Scientist: The target is a JAB domain-containing protein from Bacillales, and the binder is a small helical protein.
Target sequence: MVQEVEARYVIRCPEDAAKTAARFIGDDDREVFFVMCLNTKNEVVAVHRCHVGALNMSVVHPREVFKVAILNNAASIIVAHQYPSGNVTPSREDVEITQRLAETGKIIGIEVLDHVIINYKAEYTSLRERGVFLE
Starting binder: DELSEEERAEREANKEELKELFRELMKNRRKMRRRFRRNGKNERFFTALLAKALAALIPVIDAEDDGEYISNEEIKEAKQVVREAKEIIERALQ

Modelled complex:
Amino acid sequence: MVQEVEARYVIRCPEDAAKTAARFIGDDDREVFFVMCLNTKNEVVAVHRCHVGALNMSVVHPREVFKVAILNNAASIIVAHQYPSGNVTPSREDVEITQRLAETGKIIGIEVLDHVIINYKAEYTSLRERGVFLE
Amino acid sequence: DELSEEERAEREANKEELKELFRELMKNRRKMRRRFRRNGKNERFFTALLAKALAALIPVIDAEDDGEYISNEEIKEAKQVVREAKEIIERALQ
Repeated sequence: MVQEVEARYVIRCPEDAAKTAARFIGDDDREVFFVMCLNTKNEVVAVHRCHVGALNMSVVHPREVFKVAILNNAASIIVAHQYPSGNVTPSREDVEITQRLAETGKIIGIEVLDHVIINYKAEYTSLRERGVFLE
Repeated sequence: DELSEEERAEREANKEELKELFRELMKNRRKMRRRFRRNGKNERFFTALLAKALAALIPVIDAEDDGEYISNEEIKEAKQVVREAKEIIERALQ
């Protein structure tokens, strides 16, 4: 499901990304994968929720992420992931999908600026700060 | 094996050509949005063409990332899908 965003959420840093993603998660306690589409001013213009359930990340695929980005004319994207446990430690699978999304984004020209793992308490880990996006 | 090396070189060249075609297609995205902003049906049509081109590109990238074989024929088919989308959009922008 894709939501257009009326309010101006400007993303300047990983904390902004996490706070914004937490607002769109609300009090949802399921495992959720989020795509935030940004314009050239780093304003969030659309949000897509992908409910992956408790079982695995296999339904998060670059085709679906970048399809959303294209349909919403994103200049760049940020992805966010919530675990019901509240744990913000990246799994191996989180690192792997992040690297695939980053590489695909370079090829198609829609940069993935960060992947933030968040919980409903607004705690977070930025995979960019963890060096997962190394070039 | 020289034939095997030639096939690998051809696949790599076709992959790079596919990626370049897609990049060229994406350069038109801002012009397309400006030209057709007031005609939502045209805008949705052209963004659907971009999504179709993406769907053709992704299996090639996936095979590359996973170290799996993808044939020259499959890459050439993806190139044709991207090329057709590019031609449609470029004609509409002239």
All structures and effects discussed here are computed by a prediction model, not measured, and real binding may differ. The first mutant is T47V/L54M/I58D, all in the binder's helix 2. How does it compare with the starting design, our first parent?

Colleague: It is expected to hurt badly, and the parent stays. In the parent, L54 lies against the target's F66, K67, I70 and I108, while I58 covers P62 and R63. The mutant has no reliably predicted docking, so there are no new contacts to read. Placing a charged aspartate where an apolar side chain met P62 is a plausible cause, but the three replacements aren't separated.

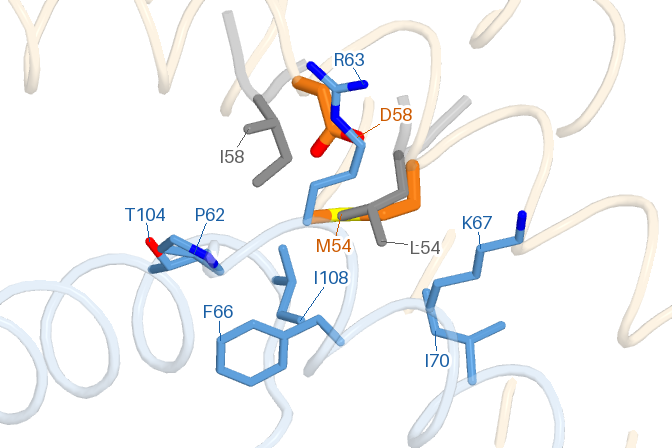
Close-up of L54M and I58D, with the old side chains gray, the new ones orange and the target's P62, R63, F66, K67, I70, T104 and I108 blue. These views use one predicted model apiece and draw its polar contacts as dashes; a bond that most other predictions lack is treated as absent in the text.

Scientist: Next is F22V/D66W, with F22 in helix 1 and D66 in helix 2.

Colleague: Computed binding goes down, so neither replacement is kept. F22 packs against the target's I108, and V22 only grazes it. W66 does gain contact with E96, Q99 and R100, where D66 merely brushed R100. Elsewhere, M26 loses I110 and D62 loses its hydrogen bond to H61. Valine's smaller apolar surface may explain part of the drop, though W66 could contribute too.

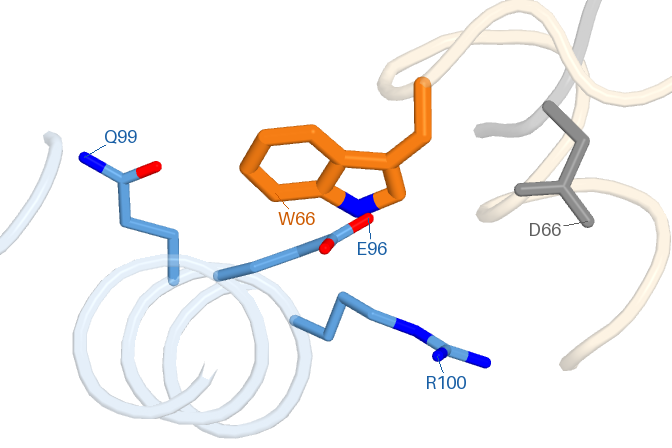
Close-up of D66W with the target's E96, Q99 and R100.

Scientist: What about A55N/I58M/P59T, three replacements in helix 2?

Colleague: This mutant is predicted to stabilize the complex, and it becomes the parent with all three replacements. M58 keeps I58's contacts with the target's P62 and R63 and adds T104. N55 and T59 lightly touch R63, which A55 and P59 did not reach. D62 also gains a salt bridge with R63, though its hydrogen bond to H61 goes, as does M26's contact with I70. Methionine's longer apolar side chain may help, but the trio shares the credit.

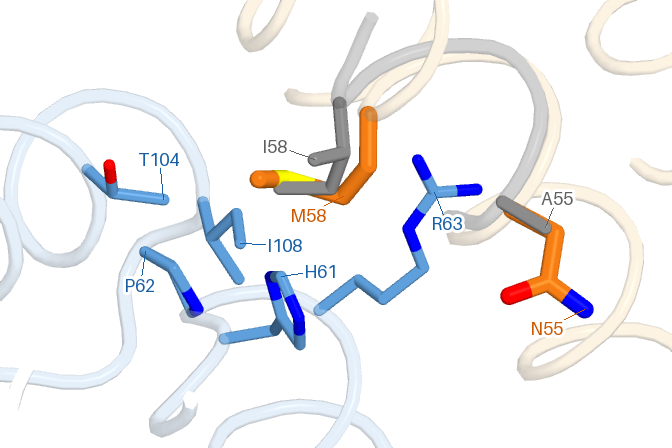
Close-up of I58M and A55N with the target's H61, P62, R63, T104 and I108.

Scientist: On that parent, A51L is a single replacement in helix 2.

Colleague: It is expected to help, and L51 is carried forward. A51 only skims the target's K67, I70 and L71; L51 packs firmly against all three. The gain outweighs the loss of a hydrogen bond between the binder's E43 and the target's N73. The likely reason is the larger apolar surface facing I70 and L71.

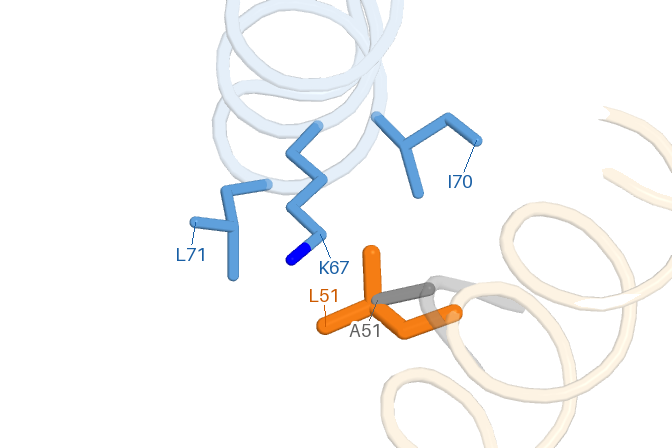
Close-up of A51L with the target's K67, I70 and L71.

Scientist: Then L18V/M58A/N72P, with one replacement in each of the three helices.

Colleague: The complex is predicted to be destabilized, and the parent is unchanged. A58 still meets the target's R63 but gives up P62 and T104. Positions 18 and 72 have no steady target contact before or after. Alanine's short side chain offers a reasonable explanation, although a proline in a helix can also disturb the binder itself, and this mutant doesn't tell the two apart.

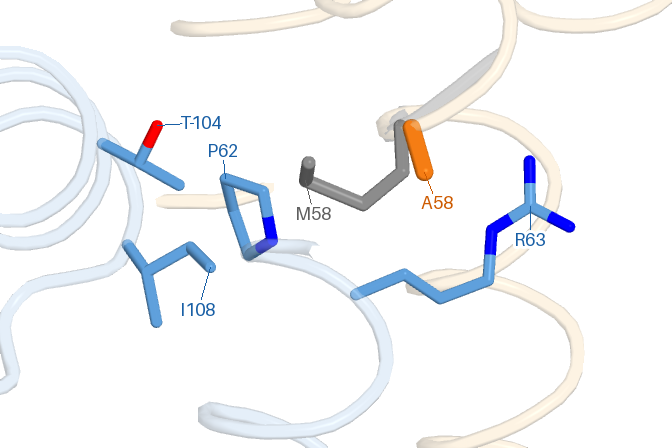
Close-up of M58A with the target's P62, R63, T104 and I108.

Scientist: L54A/M58D changes two helix 2 positions together. What happens?

Colleague: A large drop in computed binding, and both replacements are discarded. The parent's L54 covers the target's F66, K67, I70 and I108, and M58 covers P62, R63 and T104. With A54 and D58, the docked arrangement is no longer predicted with confidence. Lost apolar surface at both positions would fit this, but their shares can't be divided.

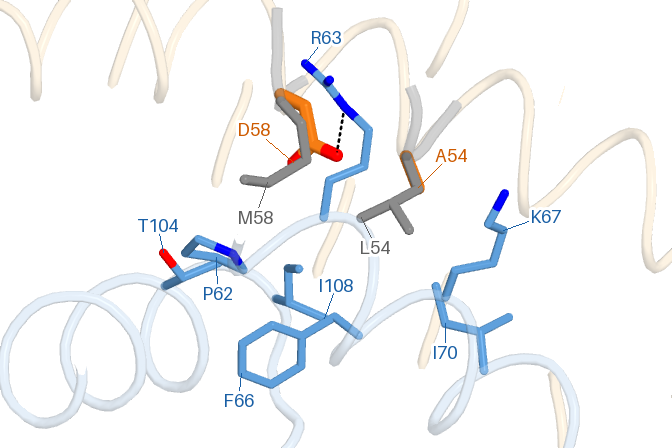
Close-up of L54A and M58D with the target's P62, R63, F66, K67, I70, T104 and I108.

Scientist: And L51F/I61V, again in helix 2?

Colleague: Computed binding hardly moves, so the parent stays. F51 holds on to the target's K67 and I70 but loses L71, and V61 still packs against I107. N55 gains a hydrogen bond to K67, while L54 loses I70 and M58 loses P62. Both new side chains remain apolar, which may be why the pair is tolerated.

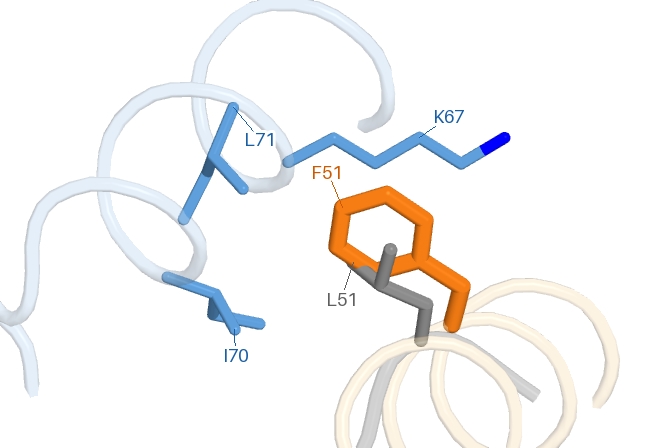
Close-up of L51F with the target's K67, I70 and L71.

Scientist: M26W/R29F/L54F brings in three aromatics, two in helix 1 and one in helix 2.

Colleague: It is expected to hurt, and none of them is adopted. W26 keeps the target's I70 and I110 and adds N73. F29 loses R29's hydrogen bond to the backbone of A74 and its packing on I110. F54 gains R63 but gives up I108, and L51 loses I70. The bulkier aromatics may suit this surface less well than the parent's side chains, but no single one can be blamed.

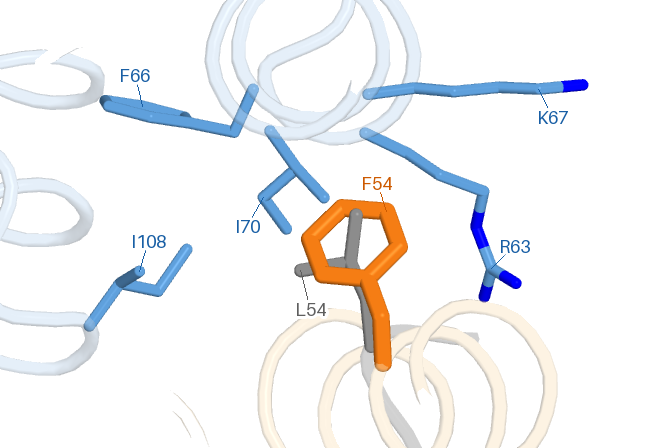
Close-up of L54F with the target's R63, F66, K67, I70 and I108.

Scientist: How does L54Y/N55D/D62N do, all in helix 2?

Colleague: Computed binding goes down, and the parent holds. Y54 keeps all of L54's contacts, adds R63, and hydrogen-bonds to the backbone of the target's P62 and R63. D55 grazes R63 much as N55 does. N62, however, lacks the salt bridges that D62 makes with R63 and R100, and D65 and D66 also lose contacts with R100. Removing a negative charge opposite two arginines is a likely contributor.

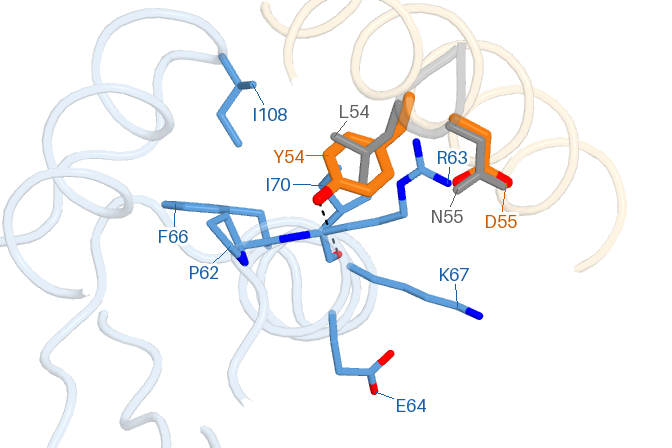
Close-up of L54Y and N55D with the target's P62, R63, E64, F66, K67, I70 and I108.

Scientist: Now helix 1, with R23K/M26V/R30Q.

Colleague: This one is predicted to destabilize the complex, so it isn't kept. K23 hydrogen-bonds to the backbone of the target's K106 and packs on I107, and Q30 gains a hydrogen bond to N73. V26, though, loses I70 and only skims I108, G109 and I110. Valine's smaller apolar surface may outweigh those gains, but the replacements come together.

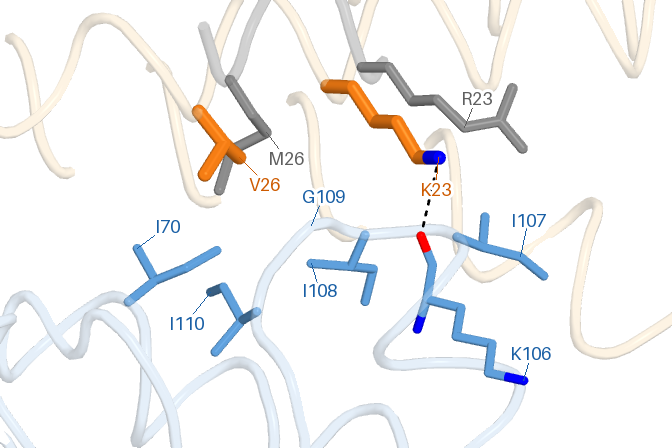
Close-up of R23K and M26V with the target's I70, K106, I107, I108, G109 and I110.

Scientist: R29H tests one helix 1 position alone. Does it matter?

Colleague: Very little: computed binding stays about level, and the parent keeps R29. H29 has no steady target contact, losing the hydrogen bond to the backbone of A74 and the packing on I110. Meanwhile R30 hydrogen-bonds to the backbone of the target's G109, and R33 to N73. Those new polar contacts may compensate.

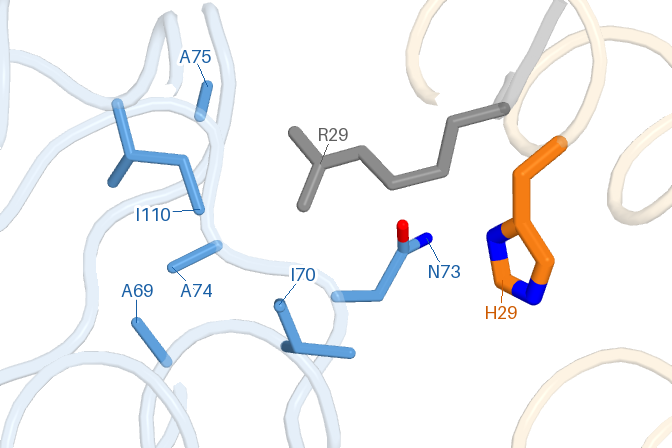
Close-up of R29H with the target's A69, I70, N73, A74, A75 and I110.

Scientist: M26V/R30Q repeats two earlier replacements but leaves R23 in place.

Colleague: It is again expected to hurt, and the parent remains. V26 has the same weak contacts with the target's I108, G109 and I110, and Q30 the same hydrogen bond to N73. R23 now packs on I107. So the earlier drop doesn't depend on R23K. The reduced apolar contact at 26 remains the likelier reason, though R30Q is never tried alone.

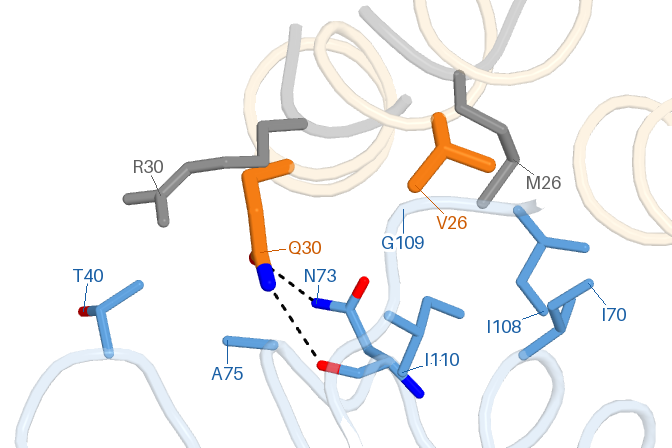
Close-up of M26V and R30Q with the target's T40, I70, N73, A75, I108, G109 and I110.

Scientist: What does F22L/R29K do in helix 1?

Colleague: Computed binding falls sharply, and both replacements are dropped. L22 only grazes the target's I107 and I108, whereas F22 packs on I108. K29 keeps the hydrogen bond to the backbone of A74 but loses I110. Further off, I61 loses I107 and D66 loses its salt bridge with R100. Losing phenylalanine's broad apolar surface may matter, although R29K isn't ruled out.

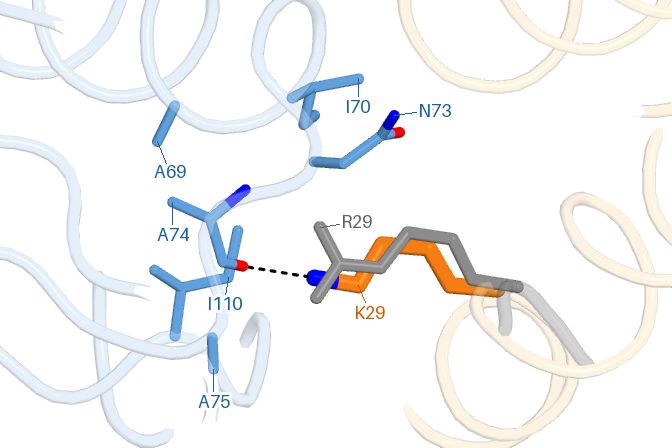
Close-up of R29K with the target's A69, I70, N73, A74, A75 and I110.

Scientist: R29Y/T47N/M58A spans helices 1 and 2.

Colleague: It is predicted to destabilize the complex strongly, so the parent stands. Y29 merely brushes the target's I70, and A58 keeps R63 but not P62 or T104. N47 packs on L71 more closely than T47 does, while L51 loses I70. M58A also appears in an earlier losing mutant, which is consistent with alanine being too small here, but neither mutant isolates it.

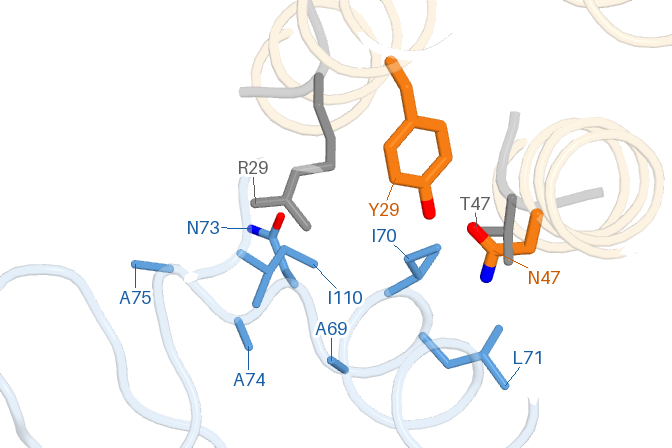
Close-up of R29Y and T47N with the target's A69, I70, L71, N73, A74, A75 and I110.

Scientist: And T47A/L51K/N55Q in helix 2?

Colleague: It is expected to hurt severely, and nothing is carried over. K51 still packs on the target's K67 and L71 but loses I70. A47 and Q55 make the same light contacts as T47 and N55, with L71 and R63 respectively. A positive charge beside the target's K67 is the most plausible problem, though still an inference from a triple mutant.

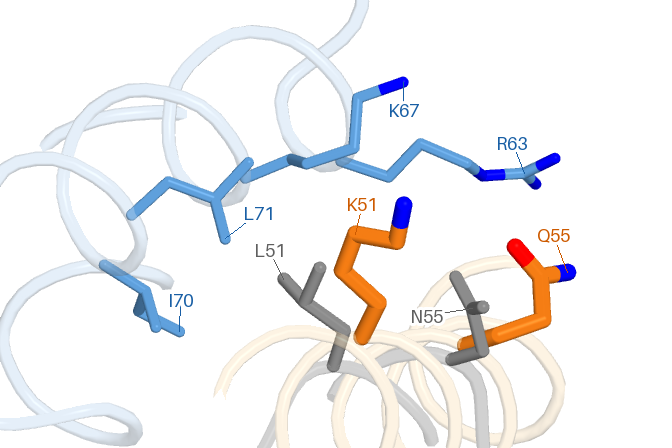
Close-up of L51K and N55Q with the target's R63, K67, I70 and L71.

Scientist: T47D/K79A pairs a helix 2 position with one in helix 3.

Colleague: Computed binding goes up, and D47 and A79 both join the parent. Yet D47 only grazes the target's L71, as T47 does, and position 79 has no steady target contact either way. R30 gains packing on N73 while R33 loses it. The contacts don't explain the improvement, and the two replacements aren't separated.

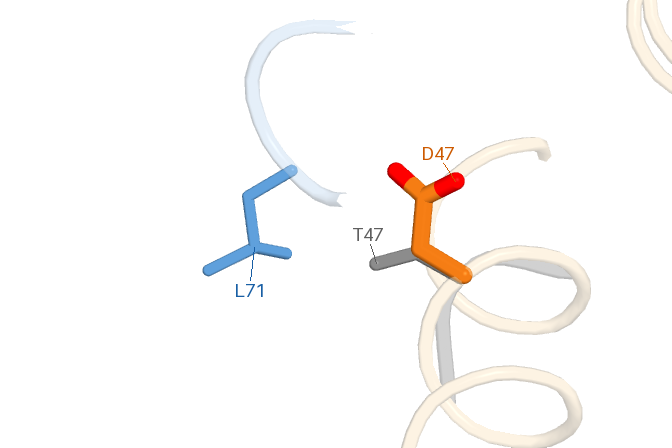
Close-up of T47D with the target's L71.

Scientist: Last, E64M, a single replacement in helix 2.

Colleague: It is predicted to destabilize the complex, so E64 stays. Neither E64 nor M64 steadily touches the target. D65 loses its packing on the target's R100, while D47 gains packing on L71. The D65 change may play a part, but the contacts give no clear reason.

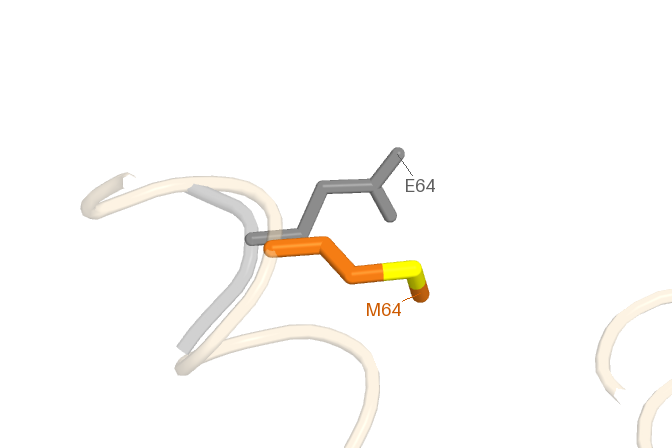
Close-up of E64M, with no target residue close enough to be drawn.

Scientist: So which design finishes best?

Colleague: The parent from T47D/K79A, which also carries A51L and A55N/I58M/P59T. Its computed binding is far better than the starting design's.
Final binder: DELSEEERAEREANKEELKELFRELMKNRRKMRRRFRRNGKNERFFDALLLKALNALMTVIDAEDDGEYISNEEIKEAAQVVREAKEIIERALQ

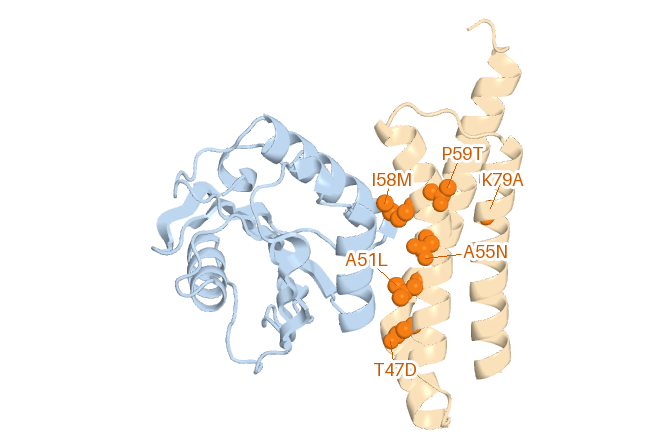
The whole final complex, with the target pale blue, the binder pale orange and the side chains that differ from the start as orange spheres.

Scientist: What does this target want from a binder?

Colleague: The predictions favor an apolar face on helices 1 and 2, flanked by negative charge. L51 is the clearest case: leucine improves on alanine alone against the target's K67, I70 and L71, phenylalanine appears tolerated, and lysine is best avoided. At 54, leucine covers F66, K67, I70 and I108; every mutant replacing it does worse, but always in company. At 58, methionine suits P62, R63 and T104, while alanine and aspartate appear only in losing mutants.

On helix 1, F22 against I108 and M26 against I70, I108 and I110 look worth keeping, since mutants with smaller side chains there lose. I61 meets I107, and valine seems acceptable. D62 and D65 place negative charge by the target's R100, with D62 also reaching R63, so neutralizing D62 looks risky. R29 is more forgiving, as histidine alone changes little. Finally, E64 shows that a residue without target contact can still matter to the prediction.